# Designing a minibinder against a DjlA N-terminal domain protein

The target, a co-chaperone DjlA N-terminal domain-containing protein from Cyanophyceae: MSGIIDTLKSLIKQHQNQVRNRKFVEAVMGSLALLALADGEISFAELIARDYFLDHVQELQIIEPNEAAELFRSYAQIIEADPQTGQDKVAEAVSHFCGDEVLGSLLLRICQAIAQSDTQYSHQEQAVIAKLAEILGLEI

The starting binder, a helical protein of 68 residues: MTRAERIVKDFLDYKPSSESQYNGLKNYAGGVLNEEGILDEMIEILKEYKGKNKEIAKRALEVLEELR

Predicted starting complex, target first:
Amino acid sequence: MSGIIDTLKSLIKQHQNQVRNRKFVEAVMGSLALLALADGEISFAELIARDYFLDHVQELQIIEPNEAAELFRSYAQIIEADPQTGQDKVAEAVSHFCGDEVLGSLLLRICQAIAQSDTQYSHQEQAVIAKLAEILGLEI
Amino acid sequence: MTRAERIVKDFLDYKPSSESQYNGLKNYAGGVLNEEGILDEMIEILKEYKGKNKEIAKRALEVLEELR
């Protein structure tokens, strides 16, 4: 878990001016909520990975970590209540970065790192990441 | 809120239902979270917990105290 995020930290630091973007953090939180609910139950391993990421990657702290966690919870509640509406809202936030190879690929790598934080990288989680890549216009 | 408070809130609010969730809590609390110095705060939060998820909090506290 921390080794994967530590590898991403230098890449994120290289692009810090672009990553310090409130809409990017919002898209990441929405994507992580969609990913975490892909098989119907949020895993604690993924919550810890999200939490480590929020507290150890200074570039994302343009949104305060507790506020970012509340964004995650807001998306998760919508997805649980109405999966189609939740998916549409996440897609809207993510689509802002379509054509942005730097931020789009970082978003996907963050999602992949968190999905792989335990040994249970499911088919449902892989499908979510494939859908996010489609929205962003990126190949997996 | 502190990082320990956020993690405990998330664990309790998402209402873990399986042994694998509690095993995950033990593994992360005994590993990376302990290395970051927040395990003791998590234990104190659970000891003082007064919310509606008391049974989950009691089980979580038992798991974390096994690490001592």

The site on the target combines a hydrophobic patch (Ile42, Phe44, Leu47, Ile48, Tyr52, Phe72) with acidic Asp51 and Asp55, basic Arg50 and Arg73, and polar Asn66. The binder lays its first two helices across it. All structures and outcomes here are computed predictions, and experiments might say otherwise. Each mutant of the binder is compared with the parent, the best design up to that point.

## The first helix and its neighbours

What happens if we change arginine 3 to glutamate, arginine 6 to lysine, aspartate 10 to tryptophan and phenylalanine 11 to methionine? Both arginines form salt bridges with the target's Asp51 and Asp55, the aspartate pairs with its Arg50 and Arg73, and the phenylalanine rests on its Phe44. Predicted affinity is far lower, and no reliable pose emerges. Disrupted charge pairing is a likely cause, though no single substitution can be blamed.

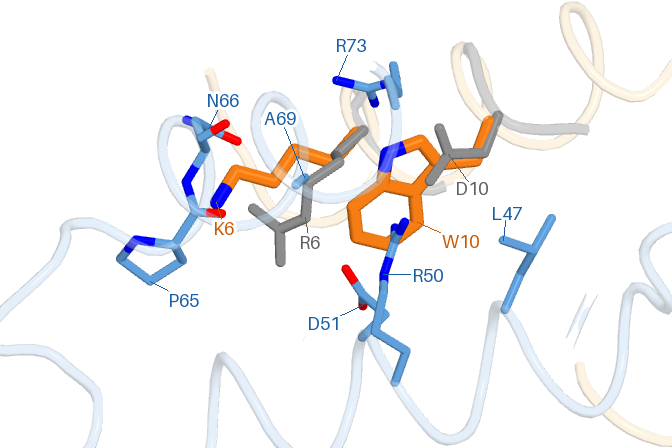
Arginine 6 to lysine and aspartate 10 to tryptophan, laid onto the parent's pose near target Arg50, Asp51 and Arg73, with old side chains gray, new ones orange and target residues blue. Only one of the repeated predictions is pictured each time, with dashes for its possible hydrogen bonds; the text goes by what most predictions agree on, which may be fewer bonds.

What about methionine 1 to glutamine, isoleucine 7 to leucine and glutamate 36 to isoleucine? The methionine's backbone hydrogen-bonds to target Asn66, the isoleucine touches target Phe44, Ile48 and Asp51, and the glutamate lies against target Tyr52. Predicted affinity hardly moves, so the parent stays. The backbone bond survives, the leucine trades target Asp51 for Leu47, and position 36 loses its contact. Gains and losses may simply cancel.

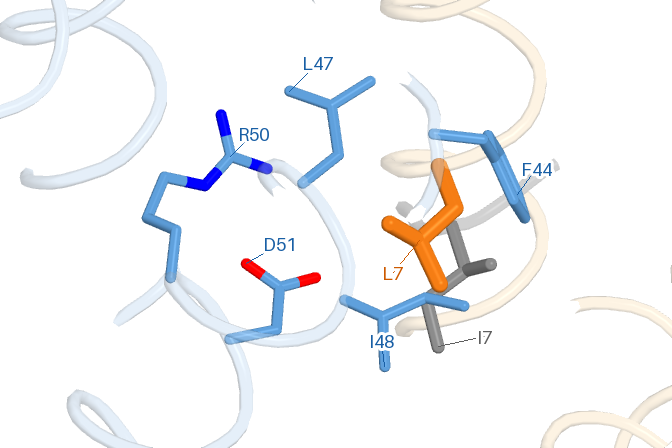
Isoleucine 7 to leucine beside target Phe44, Leu47 and Ile48.

How does the binder take methionine 1 to isoleucine, arginine 3 to leucine, arginine 6 to aspartate and tyrosine 14 to tryptophan? The methionine meets target Asn66, the arginines pair with the target's aspartates, and the tyrosine sits against its Ile42, Leu47 and Phe72. This mutant has far lower predicted affinity and no dependable placement. An aspartate at position 6 would face acidic former partners, which probably repel it.

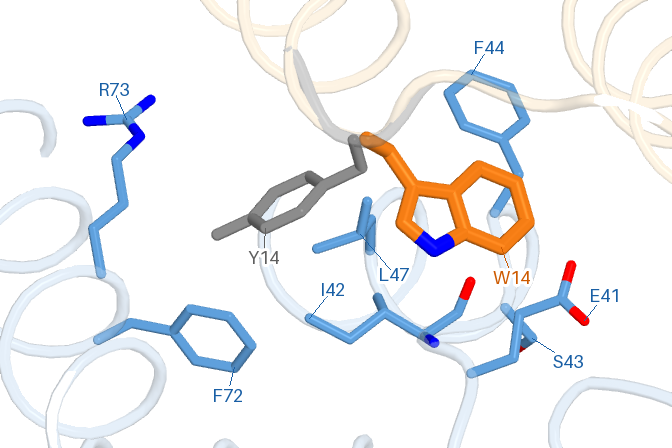
Tyrosine 14 to tryptophan, laid onto the parent's pose near target Ile42, Leu47 and Phe72.

What follows from methionine 1 to glutamine, serine 17 to arginine, alanine 29 to aspartate and isoleucine 38 to threonine? Besides the methionine's contact with target Asn66, there is only the serine grazing target Glu41. Predicted affinity is higher, and this mutant becomes the parent. The new side chains add little direct contact, but the pose shifts: binder Ile7 reaches target Leu47, and binder Arg6 moves away from target Arg50. That reseating may explain the gain, though its source is unclear.

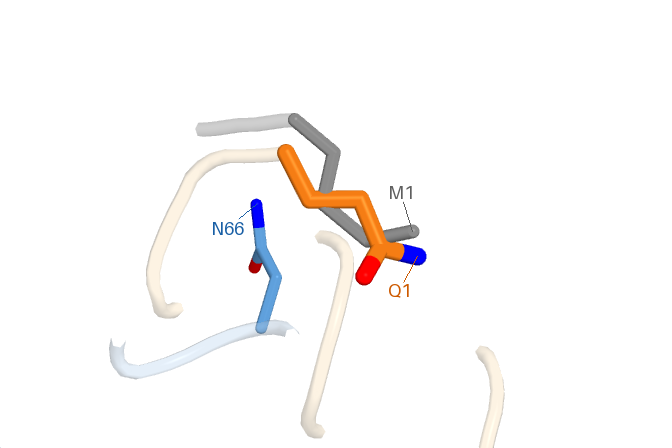
Methionine 1 to glutamine beside target Asn66.

And isoleucine 7 to valine, aspartate 13 to glycine and tyrosine 14 to valine? The isoleucine lies in the target's hydrophobic patch, the aspartate has no lasting partner, and the tyrosine now touches target Ile42, Arg73, Ala76 and Glu80. Predicted affinity falls sharply, leaving no trustworthy pose. The smaller valines probably leave gaps, and glycine tends to loosen a helix.

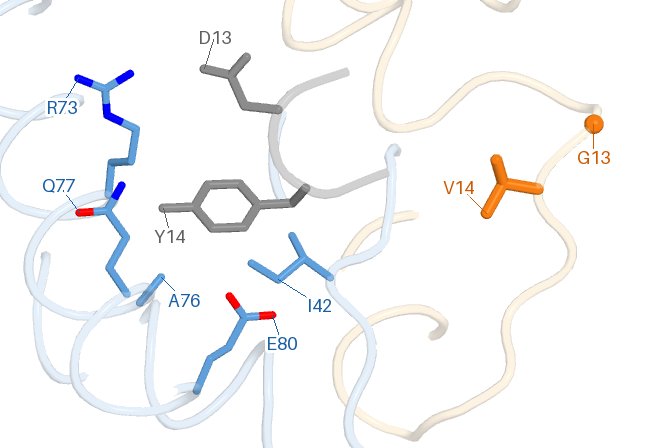
Tyrosine 14 to valine and aspartate 13 to glycine, laid onto the parent's pose near target Ile42, Arg73 and Ala76.

What does isoleucine 7 to leucine do alone? The isoleucine contacts target Phe44, Leu47, Ile48 and Asp51. The result is far lower predicted affinity, with the placement uncertain. Leucine branches farther from the backbone and may fit this pose poorly. Since an earlier mutant tolerated it, the effect seems to depend on the surrounding sequence.

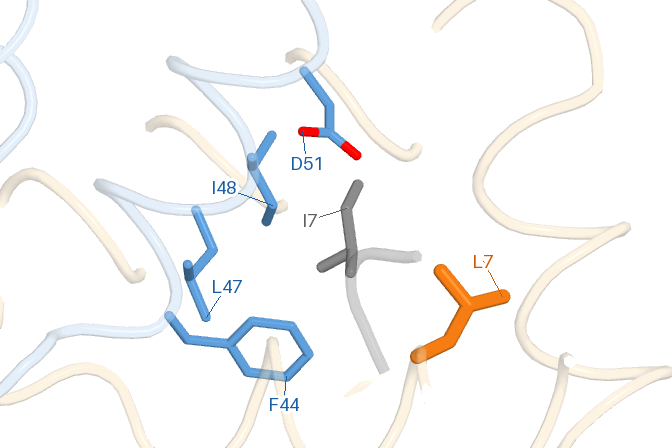
Isoleucine 7 to leucine, laid onto the parent's pose near target Phe44, Leu47 and Ile48.

What does tyrosine 14 to tryptophan do alone? The tyrosine lies against target Ile42, Arg73, Ala76 and Glu80. Predicted affinity comes out higher, and the substitution is carried forward. Tryptophan keeps all those partners except Arg73, while binder Gln21 gains a hydrogen bond to the backbone of target Ile42. The broader ring may seat this end of the helix better.

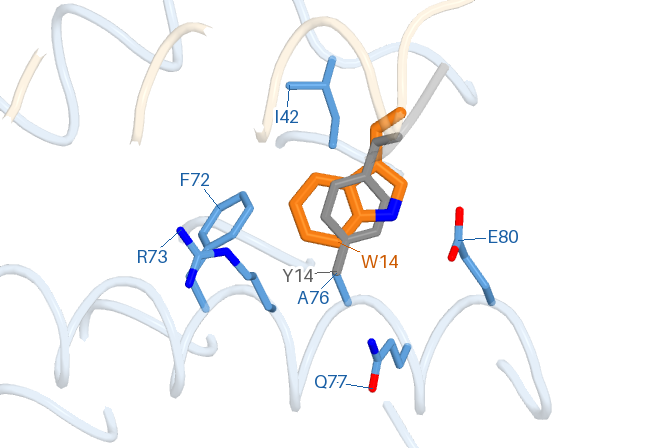
Tyrosine 14 to tryptophan among target Ile42, Arg73, Ala76 and Glu80.

## The second helix and the target's loop

What if we change arginine 6 to serine, glutamine 21 to leucine, leucine 25 to isoleucine and glutamate 35 to leucine? The arginine bonds to target Asp51 and Asn66, the glutamine to the target's loop backbone, and the glutamate to target His56, while the leucine touches target Phe44. Predicted affinity is much lower, and no convincing complex forms. Losing several polar anchors together is the likely reason.

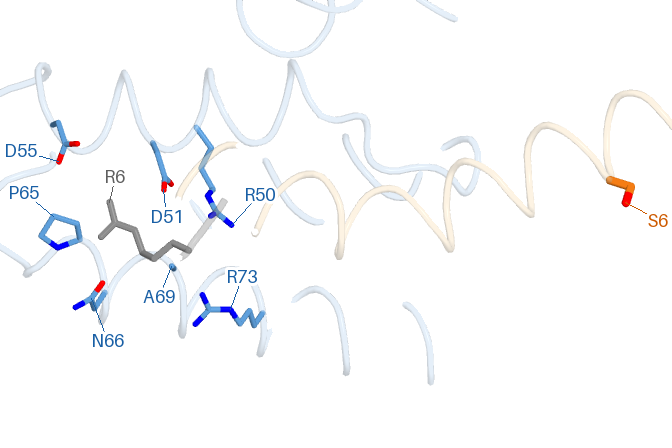
Arginine 6 to serine, laid onto the parent's pose near target Asp51 and Asn66.

How about glutamate 36 to isoleucine by itself? In this parent the glutamate has no stable partner on the target. Predicted affinity drops a long way. The isoleucine finds no partner either, but the pose shifts, and binder Gln1, Arg3 and Tyr28 lose contacts with target Arg73, Asp55 and Ile48, respectively. The cost appears indirect, and the contacts do not reveal why the binder moves.

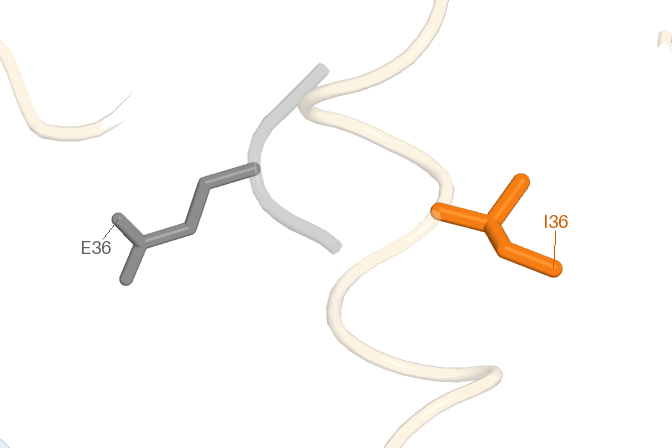
Glutamate 36 to isoleucine, with the parent laid onto the mutant's pose and no target residue close enough to draw.

What comes of aspartate 13 to arginine, tryptophan 14 to tyrosine and glutamate 36 to isoleucine? Only the tryptophan has steady contacts, with target Ile42, Ala76 and Glu80. Predicted affinity is far lower, without a credible pose. The isoleucine alone was costly in this parent and could account for the loss, so we learn little about the other substitutions.

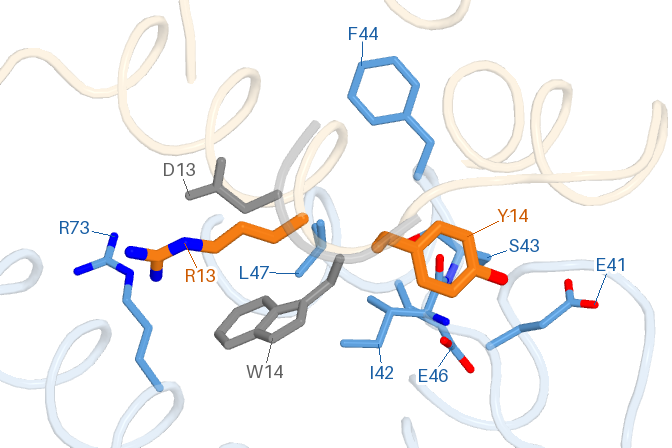
Tryptophan 14 to tyrosine and aspartate 13 to arginine, laid onto the parent's pose near target Ile42, Leu47 and Arg73.

How do glutamine 1 to methionine, aspartate 10 to tyrosine and glutamine 21 to tyrosine fare? The first glutamine hydrogen-bonds to target Asn66 and Arg73, the aspartate pairs with target Arg50 and Arg73, and the second glutamine holds the target's loop from Glu41 to Phe44. The mutant's predicted affinity is far lower, and its position is unresolved. Tyrosine cannot replace the aspartate's charge, and another ring may crowd the loop.

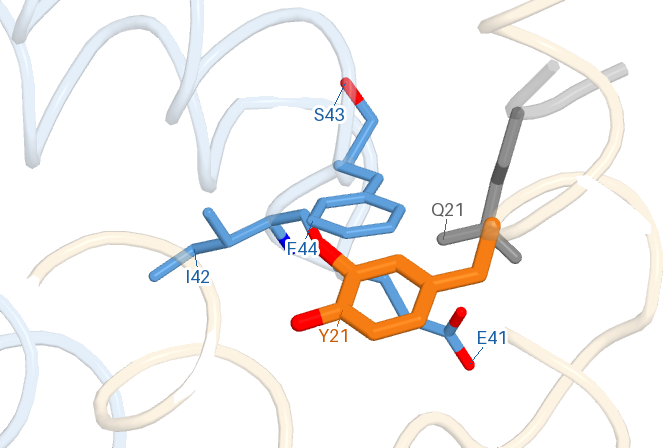
Glutamine 21 to tyrosine beside target Glu41, Ile42, Ser43 and Phe44.

What about tryptophan 14 to valine, glutamine 21 to serine and asparagine 27 to isoleucine? The tryptophan spans target Ile42, Ala76 and Glu80, the glutamine bonds to the backbone of target Ile42 and Phe44, and the asparagine brushes target Ser117 and Thr119. Predicted affinity is much lower. The valine reaches only target Ile42, and the serine swaps the Ile42 bond for one to target Glu41. These shorter side chains probably lose more than the isoleucine gains against target Ser117 and Asp118.

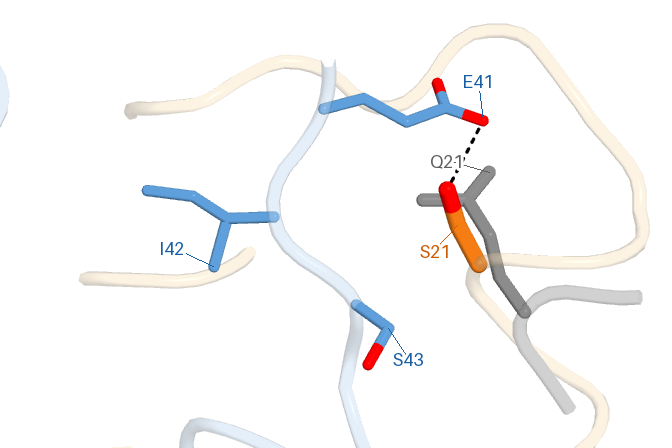
Glutamine 21 to serine beside target Glu41, Ile42 and Ser43.

## The hydrophobic patch and its charged rim

What happens with isoleucine 7 to leucine, aspartate 13 to arginine, tryptophan 14 to tyrosine and alanine 60 to valine? The isoleucine sits in the target's patch, the aspartate is free, the tryptophan touches target Ile42, Ala76 and Glu80, and the alanine just reaches target Phe44. Predicted affinity is higher, making this the parent. The tyrosine settles against target Ile42, Leu47, Phe72 and Ala76, and the valine meets target Phe44, which the leucine gives up. The arginine lies along target Arg73 despite their like charges, and binder Lys9 pairs with target Glu70. Three of these substitutions appeared in poorer mutants, so the gain probably depends on the combination.

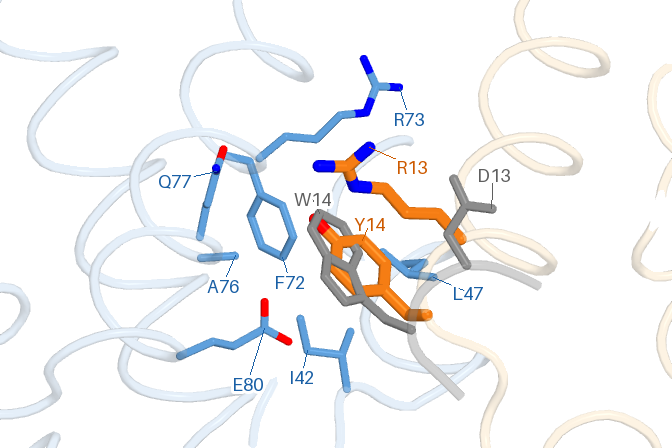
Tryptophan 14 to tyrosine and aspartate 13 to arginine among target Ile42, Leu47, Phe72 and Arg73.

And arginine 3 to asparagine, leucine 7 to glutamine, lysine 9 to glycine and arginine 13 to tyrosine? Arginine 3 pairs with target Asp55, the leucine touches target Leu47, Ile48 and Asp51, the lysine pairs with target Glu70, and arginine 13 rests on target Arg73. Predicted affinity plunges, and no pose is dependable. A polar group in the hydrophobic patch and a glycine within the helix are both plausible causes.

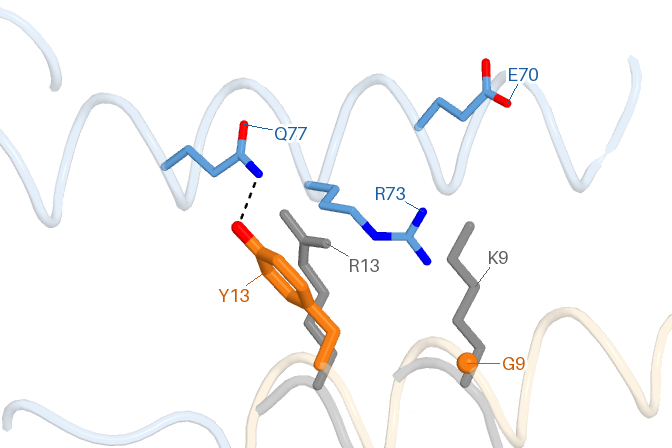
Arginine 13 to tyrosine and lysine 9 to glycine, laid onto the parent's pose near target Glu70 and Arg73.

What do arginine 3 to alanine, asparagine 23 to aspartate and glutamate 36 to isoleucine bring? The arginine forms a salt bridge with target Asp55, and the other two make no steady contact. Predicted affinity is far higher, and all three pass into the parent. The alanine only skims target Asp51 and the aspartate stays free, but the isoleucine now meets target Tyr52, and binder Asp29 meets target Ala45. The salt bridges to target Asp55 disappear, so they seem dispensable here. Releasing them may let the second helix settle closer, though no substitution can take sole credit.

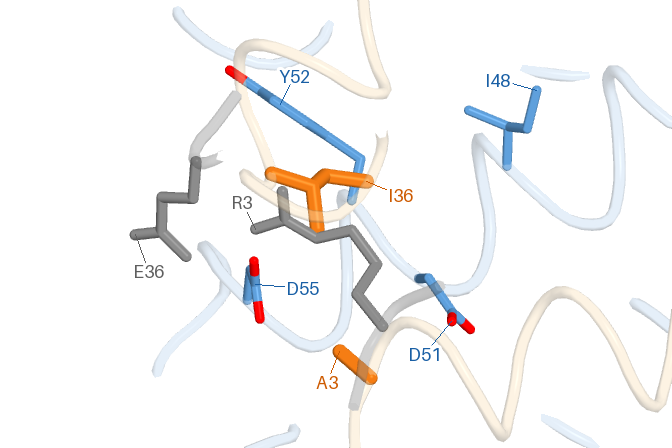
Arginine 3 to alanine and glutamate 36 to isoleucine near target Asp51, Tyr52 and Asp55.

What if we change leucine 7 to alanine, proline 16 to asparagine, arginine 17 to methionine and aspartate 29 to valine? The leucine touches target Leu47, Ile48 and Asp51, the proline target Ser43 and Phe44, and the aspartate target Ala45, while the arginine's backbone bonds to target Glu41. The mutant shows far lower predicted affinity and no settled pose. Alanine probably leaves a cavity, and removing proline may slacken the binder's loop.

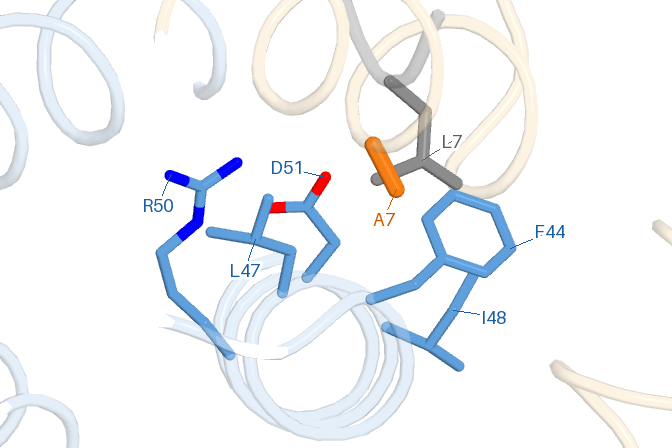
Leucine 7 to alanine, laid onto the parent's pose near target Leu47, Ile48 and Asp51.

What does aspartate 29 to asparagine do? The aspartate rests against target Ala45. Predicted affinity is essentially unchanged, and the parent is kept. The similarly sized asparagine makes the same contact, suggesting that charge matters little here.

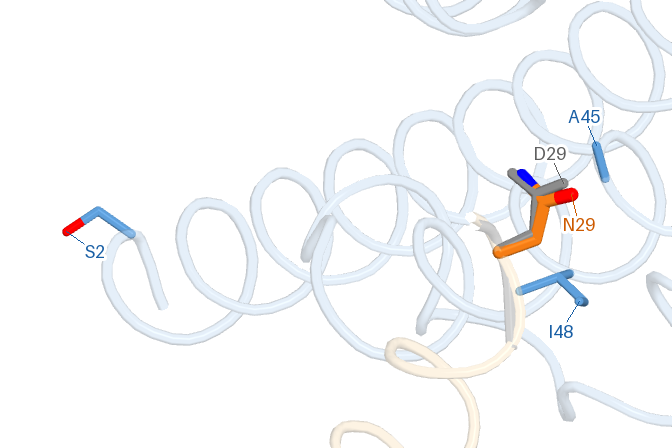
Aspartate 29 to asparagine near target Ser2, Ala45 and Ile48.

## The whole interface

The best design is the mutant that introduced Ala3, Asp23 and Ile36. Its modelled interface is confident, and its predicted affinity is far higher than that of the starting binder.

Its sequence: QTAAERLVKDFLRYKPRSESQYDGLKNYDGGVLNEIGTLDEMIEILKEYKGKNKEIAKRVLEVLEELR

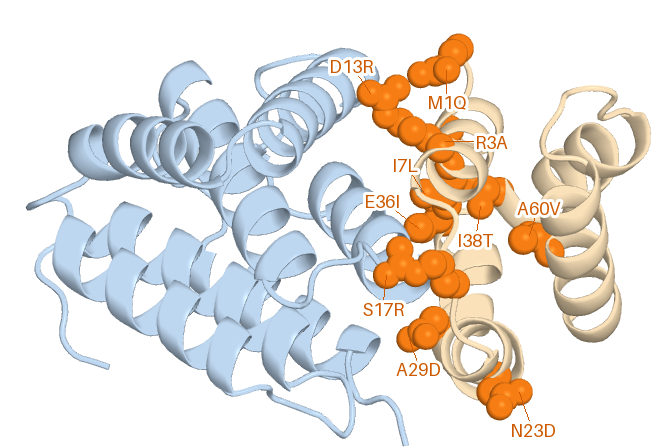
The final complex, with the target pale blue, the binder pale orange and side chains that differ from the start as orange spheres.

What does this target want? The predictions favor broad hydrophobic cover of its Phe44, Leu47 and Ile48, supplied by binder Leu7 and Phe11 with support from Pro16, Tyr22, Leu25, Leu33 and Val60. Binder position 7 suits leucine or isoleucine, depending on its surroundings, and position 14 suits a large aromatic ring against target Ile42. Binder Val32 and Ile36 cover target Tyr52, although that isoleucine belongs to an improvement in only one setting.

Around this core, the predictions favor keeping binder Arg6 opposite target Asp51 and Asn66, binder Asp10 between target Arg50 and Arg73, binder Lys9 near target Glu70, and binder Gln21 against the target's loop backbone. Binder position 3 can do without its charge, and position 29 accepts aspartate or asparagine.

They disfavor small or polar residues at binder position 7, valine at 14, glycine in the first helix, and replacing Arg6, Asp10 or Gln21, though that evidence comes from combined substitutions. Because the same substitution can fare very differently between parents, each needs checking in the sequence that will carry it.